# A nanobody against a DUF3791 helical surface

A phenylalanine sits on a helix of the target, a DUF3791 domain-containing protein from the FCB group, with a second aromatic ring nearby and charged residues around the patch. All structures and binding outcomes here are computed predictions rather than measurements.

Target sequence: MDDKYKIPYINACIRAFAKRFSLSVKNAFLYLYRFKGVDFLNDFYSVEHLQSIDDAVDDLIVICKKNGGLLI

Starting nanobody: EVQLVESGGGLVQPGGSLTLSCAASGSVLEILIAAWYRQAPGKKRELVAGIGPTNKTVYMDSVKGRFTISRDNAKNSVYLQMNSLRAEDTAVYYCAAYILDRGGNLGAYWGQGTLVTVSS

Co-folded model of the target and the binder:
């Protein structure tokens, strides 16, 4: 598992999440951090990076909602 | 406490099939993500297959068309159907999962591994 591309990947997911929900990148990051979306991407990078970024955002929506998030 | 336990490993001939099982036990409410990894002696652990919370699956290139990951939420279990096995598939197979427990906590868990040996 090569972790040097993990941070750029996580950043791409945060920006895509921000775009989908019309949030600032800062607010998207704060939401994803608070509701364990960033932790999820870190823990399951090996799985998530093999999907499209849009598929990863779909997964983030579910994960954050299960952790108490209120976005769609 | 939540635990993951793999089973189904063993010795099989090239061209054969095995089904690996990964059961989550304890105060499990839901498996959201699961994946199978494998590690051969002297090699890094590598992803084999994954299944996400929206039921989309991913596979490493060398196993596409031969291996199938599936999840049974009613049994809190994950499976890896391995067909057309080759010597290169010999490894210890590990299950990992992102599990929601009954207390509302979400965390990553790993099994201890099950050995698959493909040999004539």
């Amino acid at each position: 598992m090569d972790d040097k591309y993990k941070i750029p990947y996580i950043n791409a997911c945060i920006r895509a999440f921000a775009k989908r929900f019309s949030l600032s990148v800062k607010n998207a990051f704060l939401y994803l951090y608070r509701f364990k979306g960033v932790d999820f991407l870190n823990d399951f990078y090996s799985v998530e990076h093999l999907q499209s970024i849009d598929d990863a955002v779909d997964d983030l929506i579910v994960i954050c909602k299960k952790n108490g998030g209120l976005l769609i | 406490e939540v635990q993951l336990v793999e089973s189904g490993g063993g010795l099989v001939q090239p061209g054969g099939s095995l089904t690996l099982s990964c059961a989550a036990s304890g105060s499990v409410l839901e498996i959201l993500i699961a994946a199978w990894y494998r590690q051969a002696p002297g090699k890094k652990r590598e992803l084999v297959a994954g299944i996400g919370p929206t039921n989309k699956t991913v596979y490493m290139d060398s196993v596409k068309g031969r291996f199938t990951i599936s999840r049974d939420n009613a049994k809190n279990s994950v499976y890896l159907q391995m067909n057309s096995l080759r010597a290169e598939d010999t490894a210890v197979y590990y299950c990992a999962a992102y599990i929601l427990d009954r207390g509302g906590n979400l965390g990553a868990y790993w099994g201890q591994g099950t050995l698959v040996t493909v040999s004539s």

Numbering is sequential along each chain, with no antibody scheme. That phenylalanine is target Phe44, and its neighbour is Phe40. Each candidate makes substitutions in the parent sequence, the best binder so far.

## The aromatic patch and CDR2

The binder is altered by Y98A, and its predicted grip tightens. In CDR3, Tyr98 lies against target Phe40, Phe44 and Ile63. Alanine keeps only Phe44, while binder Ala108 gains target Asp43, so removing the ring may let the loop settle better. This becomes the parent sequence.

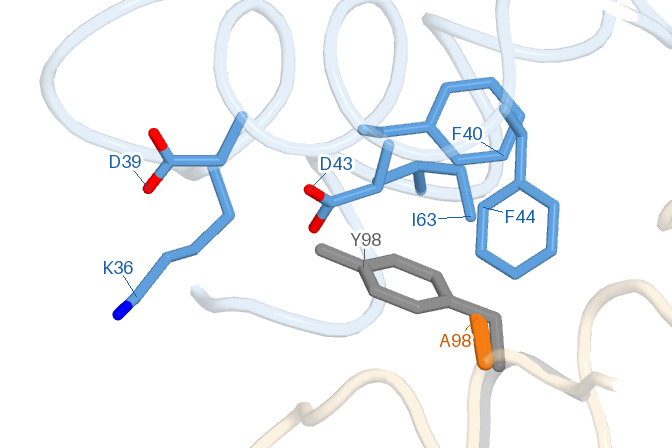
Y98A near target Phe40, Asp43, Phe44 and Ile63, with the old side chain gray, the new one orange and target residues blue. In every panel, a dashed line is a polar contact in that particular model; the text follows the consensus of the predictions, so the two can differ.

With P53A/K56R, the modelled complex seems more loosely bound. In CDR2, Ala53 retains proline's contacts with target Asp59 and Val62 and adds a backbone hydrogen bond to Asp59. Arg56 keeps the salt bridge to target Asp55 and adds Asp58, but binder Ile33 loses target Val47. Losing proline's rigidity may outweigh the polar gains, though neither substitution is isolated.

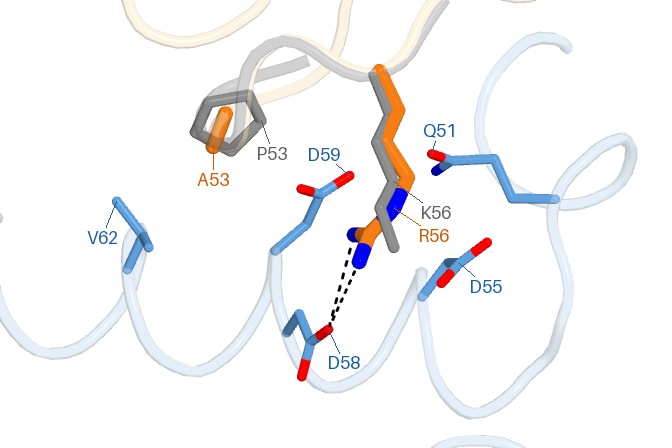
P53A and K56R beside target Asp55, Asp58, Asp59 and Val62.

G50E in the binder greatly weakens predicted binding. Gly50 of CDR2 only grazes target Val47, and with glutamate the complex cannot be modelled reliably. There is probably little room for a long, charged side chain beside that nonpolar residue.

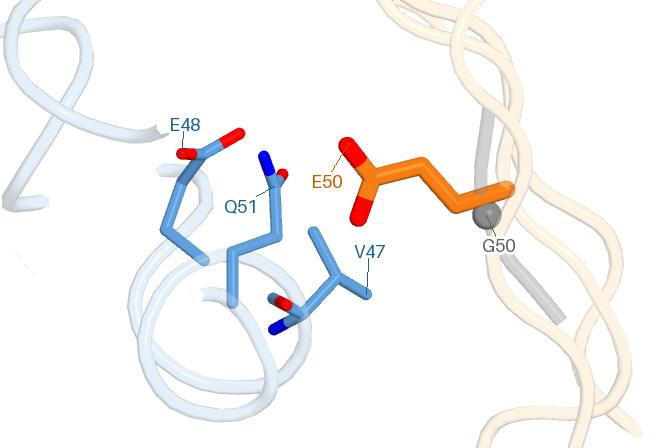
G50E with target Val47, Glu48 and Gln51.

For Y59D/A97P, the direction of predicted binding is downward. Binder position 59, in CDR2, has no consistent target contact before or after, and position 97, in CDR3, just brushes target Phe44 either way. The contacts do not explain the loss.

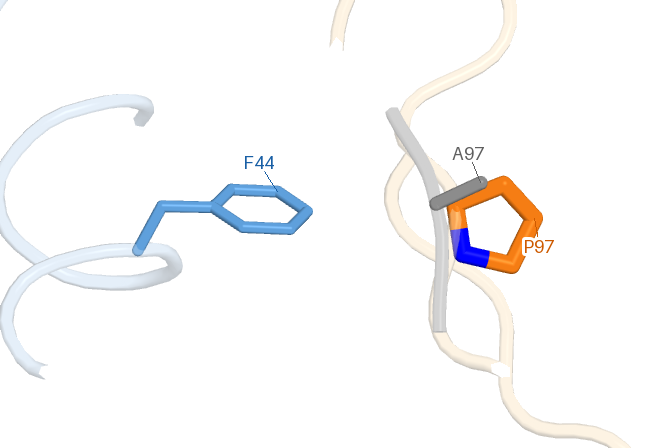
A97P beside target Phe44.

The A108W variant shows much poorer computed binding. This CDR3 residue trades contact with target Asp43 for Phe44. Binder Leu106 loses target Asn67, although binder Lys56 gains a salt bridge to Asp58. Tryptophan reaches an aromatic partner, but its bulk may displace the surrounding loop.

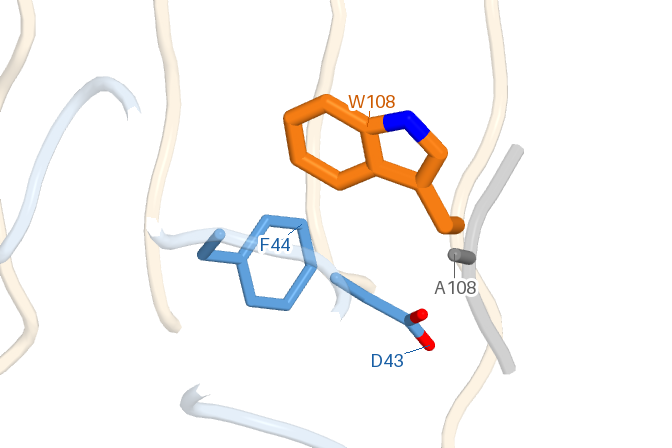
A108W with target Asp43 and Phe44.

I33W/K56L is worth a look because it severely impairs predicted binding. In the parent sequence, Ile33 of CDR1 rests on target Phe40, Phe44 and Val47, and Lys56 forms a salt bridge with target Asp55. The candidate has no dependable bound structure. Crowding at the patch and loss of the positive charge are both plausible causes.

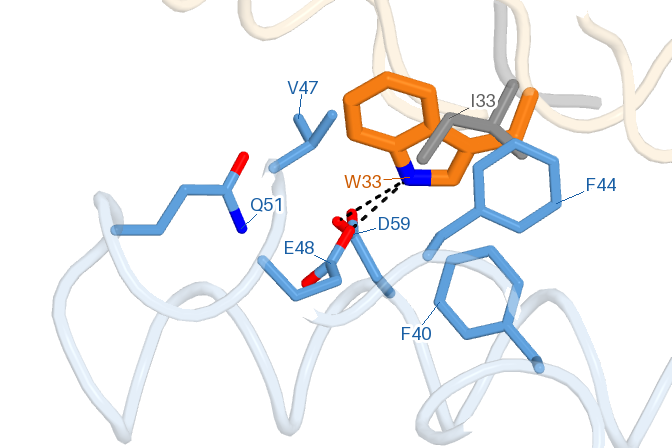
I33W among target Phe40, Phe44, Val47 and Glu48.

Altering the binder by T54H loosens its predicted grip. Thr54 of CDR2 touches target Asp58 and hydrogen-bonds to Asp59, whereas histidine leans on Val62 instead. Binder Leu106 gains a backbone hydrogen bond to target Lys36 and contact with Ile63, apparently too little to replace threonine's fit against the acidic residues.

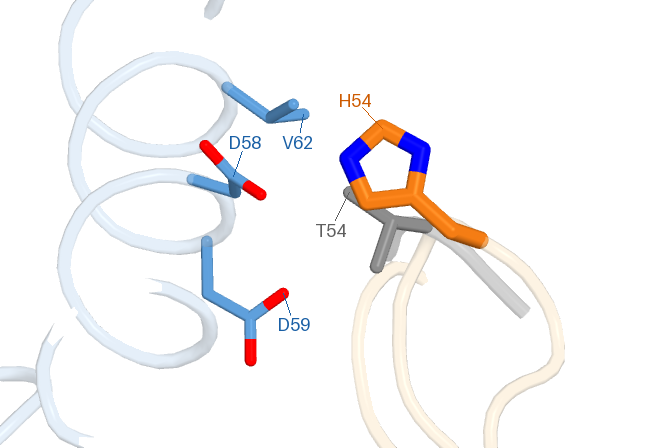
T54H near target Asp58, Asp59 and Val62.

With A98R, the modelled complex seems far more loosely bound. Arginine keeps target Phe44, adds Phe40 and forms a salt bridge with Asp43, while binder Ala108 loses Asp43. Tyrosine and arginine both touch more of the target than alanine and both fare worse, suggesting that position 98 suits a small residue.

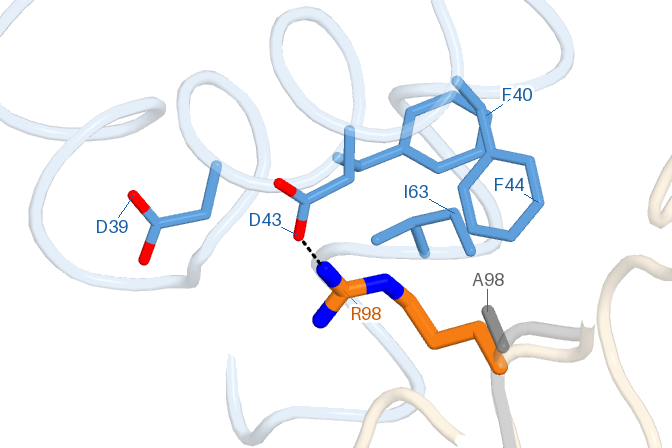
A98R with target Phe40, Asp43 and Phe44.

G52T in the binder strengthens predicted binding. Gly52 of CDR2 has no lasting target contact, while threonine lightly meets target Val47, Glu48, Gln51 and Asp59. Binder Pro53 now reaches target Phe40, and Thr54 gains a backbone hydrogen bond to Asp59. The branched residue may help by positioning its loop. This candidate becomes the parent sequence.

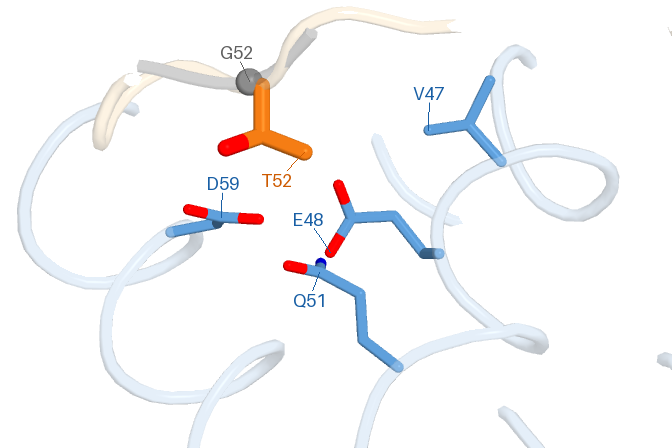
G52T among target Val47, Glu48, Gln51 and Asp59.

## CDR1 and CDR3 around the phenylalanines

For I33M, predicted binding moves in neither direction. Methionine preserves isoleucine's contacts with target Phe40, Phe44 and Val47 and extends to Glu48. A flexible nonpolar chain seems to serve about as well as a branched one, and the parent sequence keeps Ile33.

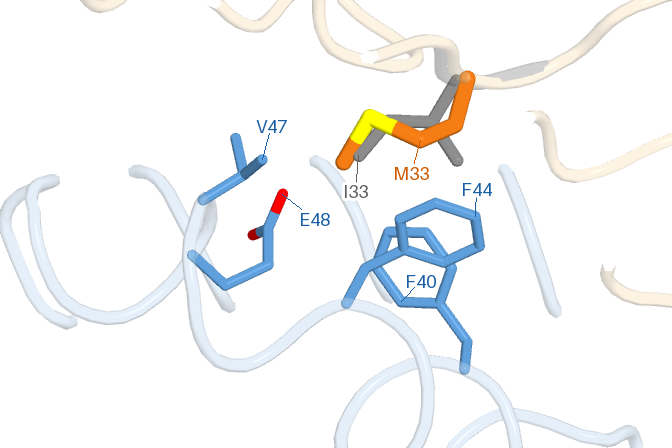
I33M against target Phe40, Phe44, Val47 and Glu48.

The I33L/L106Q variant shows better predicted binding. Leu33 covers the same target residues as isoleucine. In CDR3, Leu106 simply rests against target Asn67, whereas glutamine hydrogen-bonds to it and to the backbone of Lys36. Binder Tyr37 adds packing against target Ser46, as Ala108 does against Phe44. An amide suits those polar partners, but the credit cannot be divided. Both substitutions enter the parent sequence.

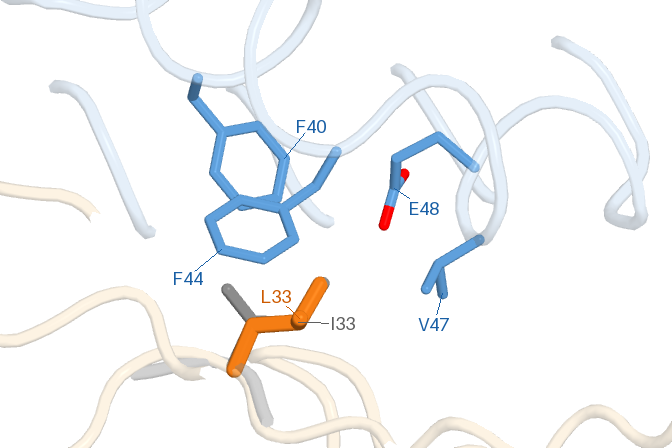
I33L with target Phe40, Phe44 and Val47.

Q106M/A108V is instructive because it hardly moves predicted binding. Methionine exchanges glutamine's hydrogen bonds for packing against target Lys36 and Ile63, and valine keeps alanine's contacts with Asp43 and Phe44. Binder Glu30 loses its packing against target Lys66. Nonpolar contact may compensate for the missing bonds. Neither substitution is kept.

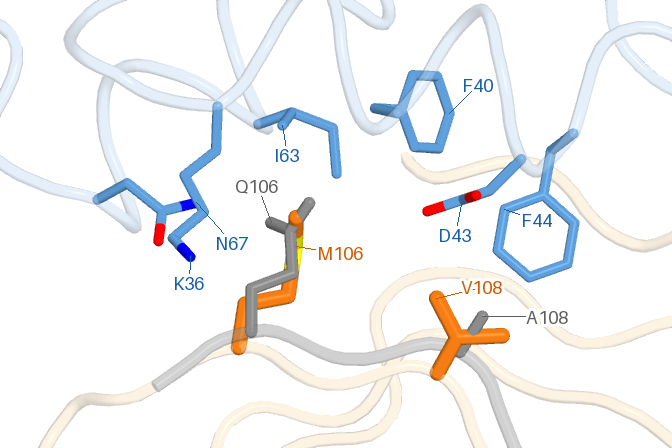
Q106M and A108V near target Lys36, Asp43, Phe44, Ile63 and Asn67.

The binder is altered by L33W, and its computed grip loosens. Tryptophan holds target Phe40 and Phe44 but swaps Val47 for Asp43. Binder Ala98 and Ala108 both lose Phe44, although Thr52 gains it. The large ring may push CDR3 off the patch, in keeping with the earlier candidate containing Trp33. Leucine stays.

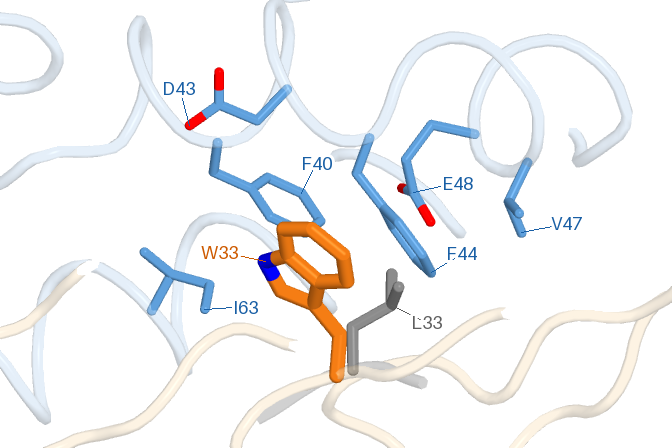
L33W among target Phe40, Asp43, Phe44 and Val47.

With A97K, the modelled complex seems about as tightly bound. Like alanine, lysine only skims target Phe44, which may be why it is tolerated. Elsewhere, binder Leu47 gains target Leu50, Lys56 regains a salt bridge to Asp55, and Val58 loses Val47. The parent sequence is unchanged.

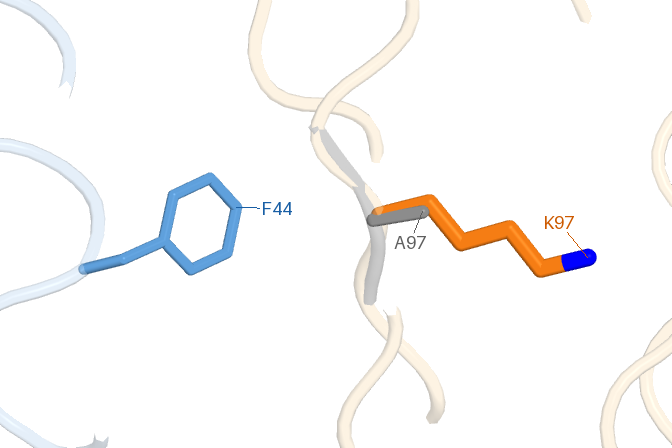
A97K next to target Phe44.

## The rim of the interface

E30D in the binder leaves predicted binding essentially as it is. Either acid at this CDR1 position touches target Lys66 and forms a salt bridge with it, so the shorter chain appears sufficient. New contacts, including binder Leu100 with Lys66 and Ala98 with target Phe40, bring no clear benefit. Glu30 stays.

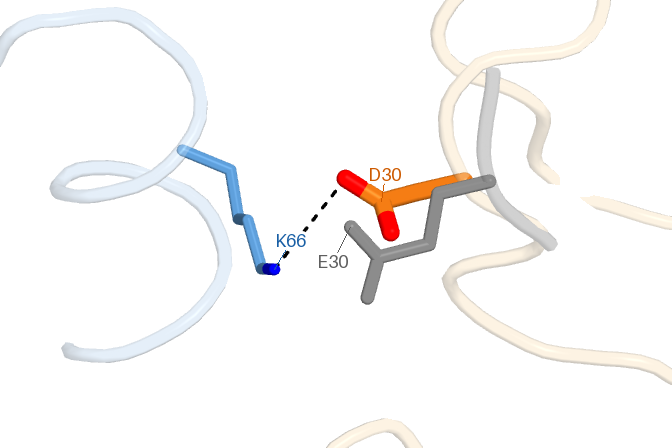
E30D beside target Lys66.

For V58A, predicted binding holds level. Val58 of CDR2 touches target Val47 and Leu50. Alanine keeps only Leu50, while binder Thr52 settles against target Gln51. Valine's extra nonpolar surface seems to contribute little, but the substitution offers no gain and is not kept.

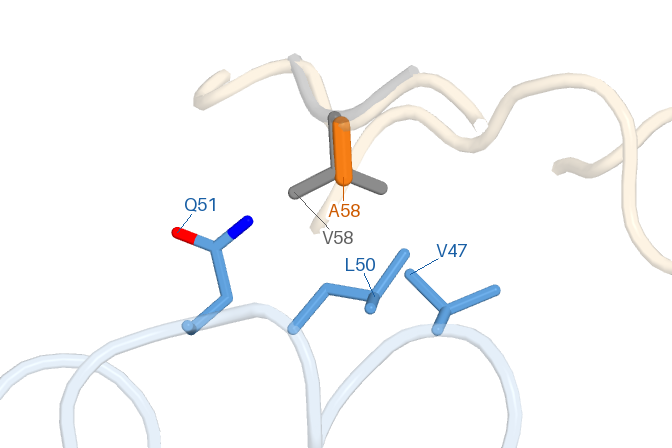
V58A with target Val47, Leu50 and Gln51.

The A108V variant shows about the same computed binding. Valine meets target Asp43 and Phe44 just as alanine does, so the position appears to accept modest growth, well short of tryptophan. The result also suggests that Q106M is roughly neutral in the earlier pair. Ala108 is retained.

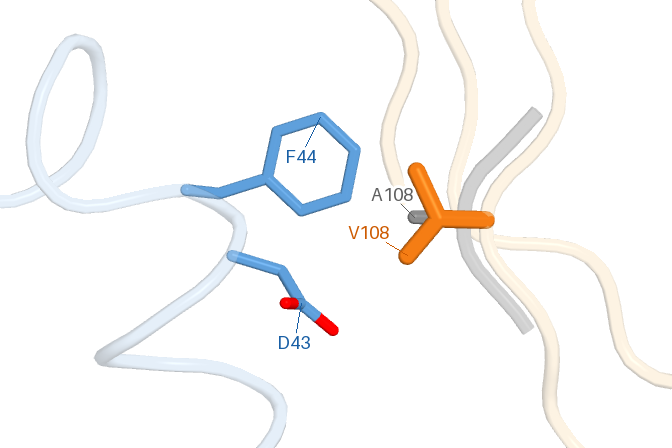
A108V against target Asp43 and Phe44.

E30Y/V58S deserves a look because it scarcely shifts predicted binding. Tyr30 still lies against target Lys66 but cannot form the salt bridge. Ser58 gives up target Val47, keeps Leu50 and hydrogen-bonds to Gln51. Binder Ala98 and Leu100 gain target Phe40 and Lys66 respectively, while framework Tyr37 and Leu47 lose packing against Ser46. Gains and losses may cancel, and the parent sequence stands.

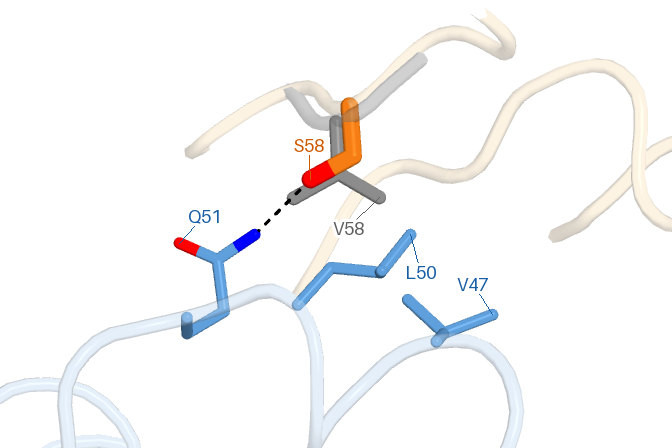
V58S near target Val47, Leu50 and Gln51.

## The whole interface

The best design carries I33L/G52T/Y98A/L106Q and is predicted to bind far better than the starting nanobody.

Its sequence: EVQLVESGGGLVQPGGSLTLSCAASGSVLEILLAAWYRQAPGKKRELVAGITPTNKTVYMDSVKGRFTISRDNAKNSVYLQMNSLRAEDTAVYYCAAAILDRGGNQGAYWGQGTLVTVSS

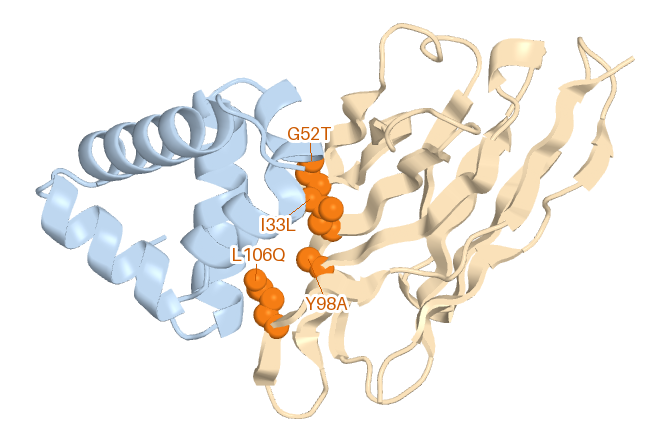
The final complex, with the target pale blue, the binder pale orange and side chains that differ from the start as orange spheres.

The predictions favor a binder that covers target Phe40, Phe44 and Val47 without crowding them: a medium-sized nonpolar side chain at binder position 33, alanine at 98, and alanine or valine at 108. In CDR2 they favor Gly50, Thr52 and the existing Pro53, with Thr54 hydrogen-bonded to target Asp59 and Lys56 beside Asp55.

The rim appears more permissive. Binder position 106 can offer glutamine's hydrogen bonds or methionine's packing, position 30 accepts either acid opposite target Lys66, and position 58 can shrink.

The predictions argue against tryptophan at 33 or 108, tyrosine or arginine at 98, glutamate at 50 and histidine at 54, as well as the pairs P53A/K56R and Y59D/A97P. On this surface, they favor side chains that fit the available space over those that merely add contacts or salt bridges.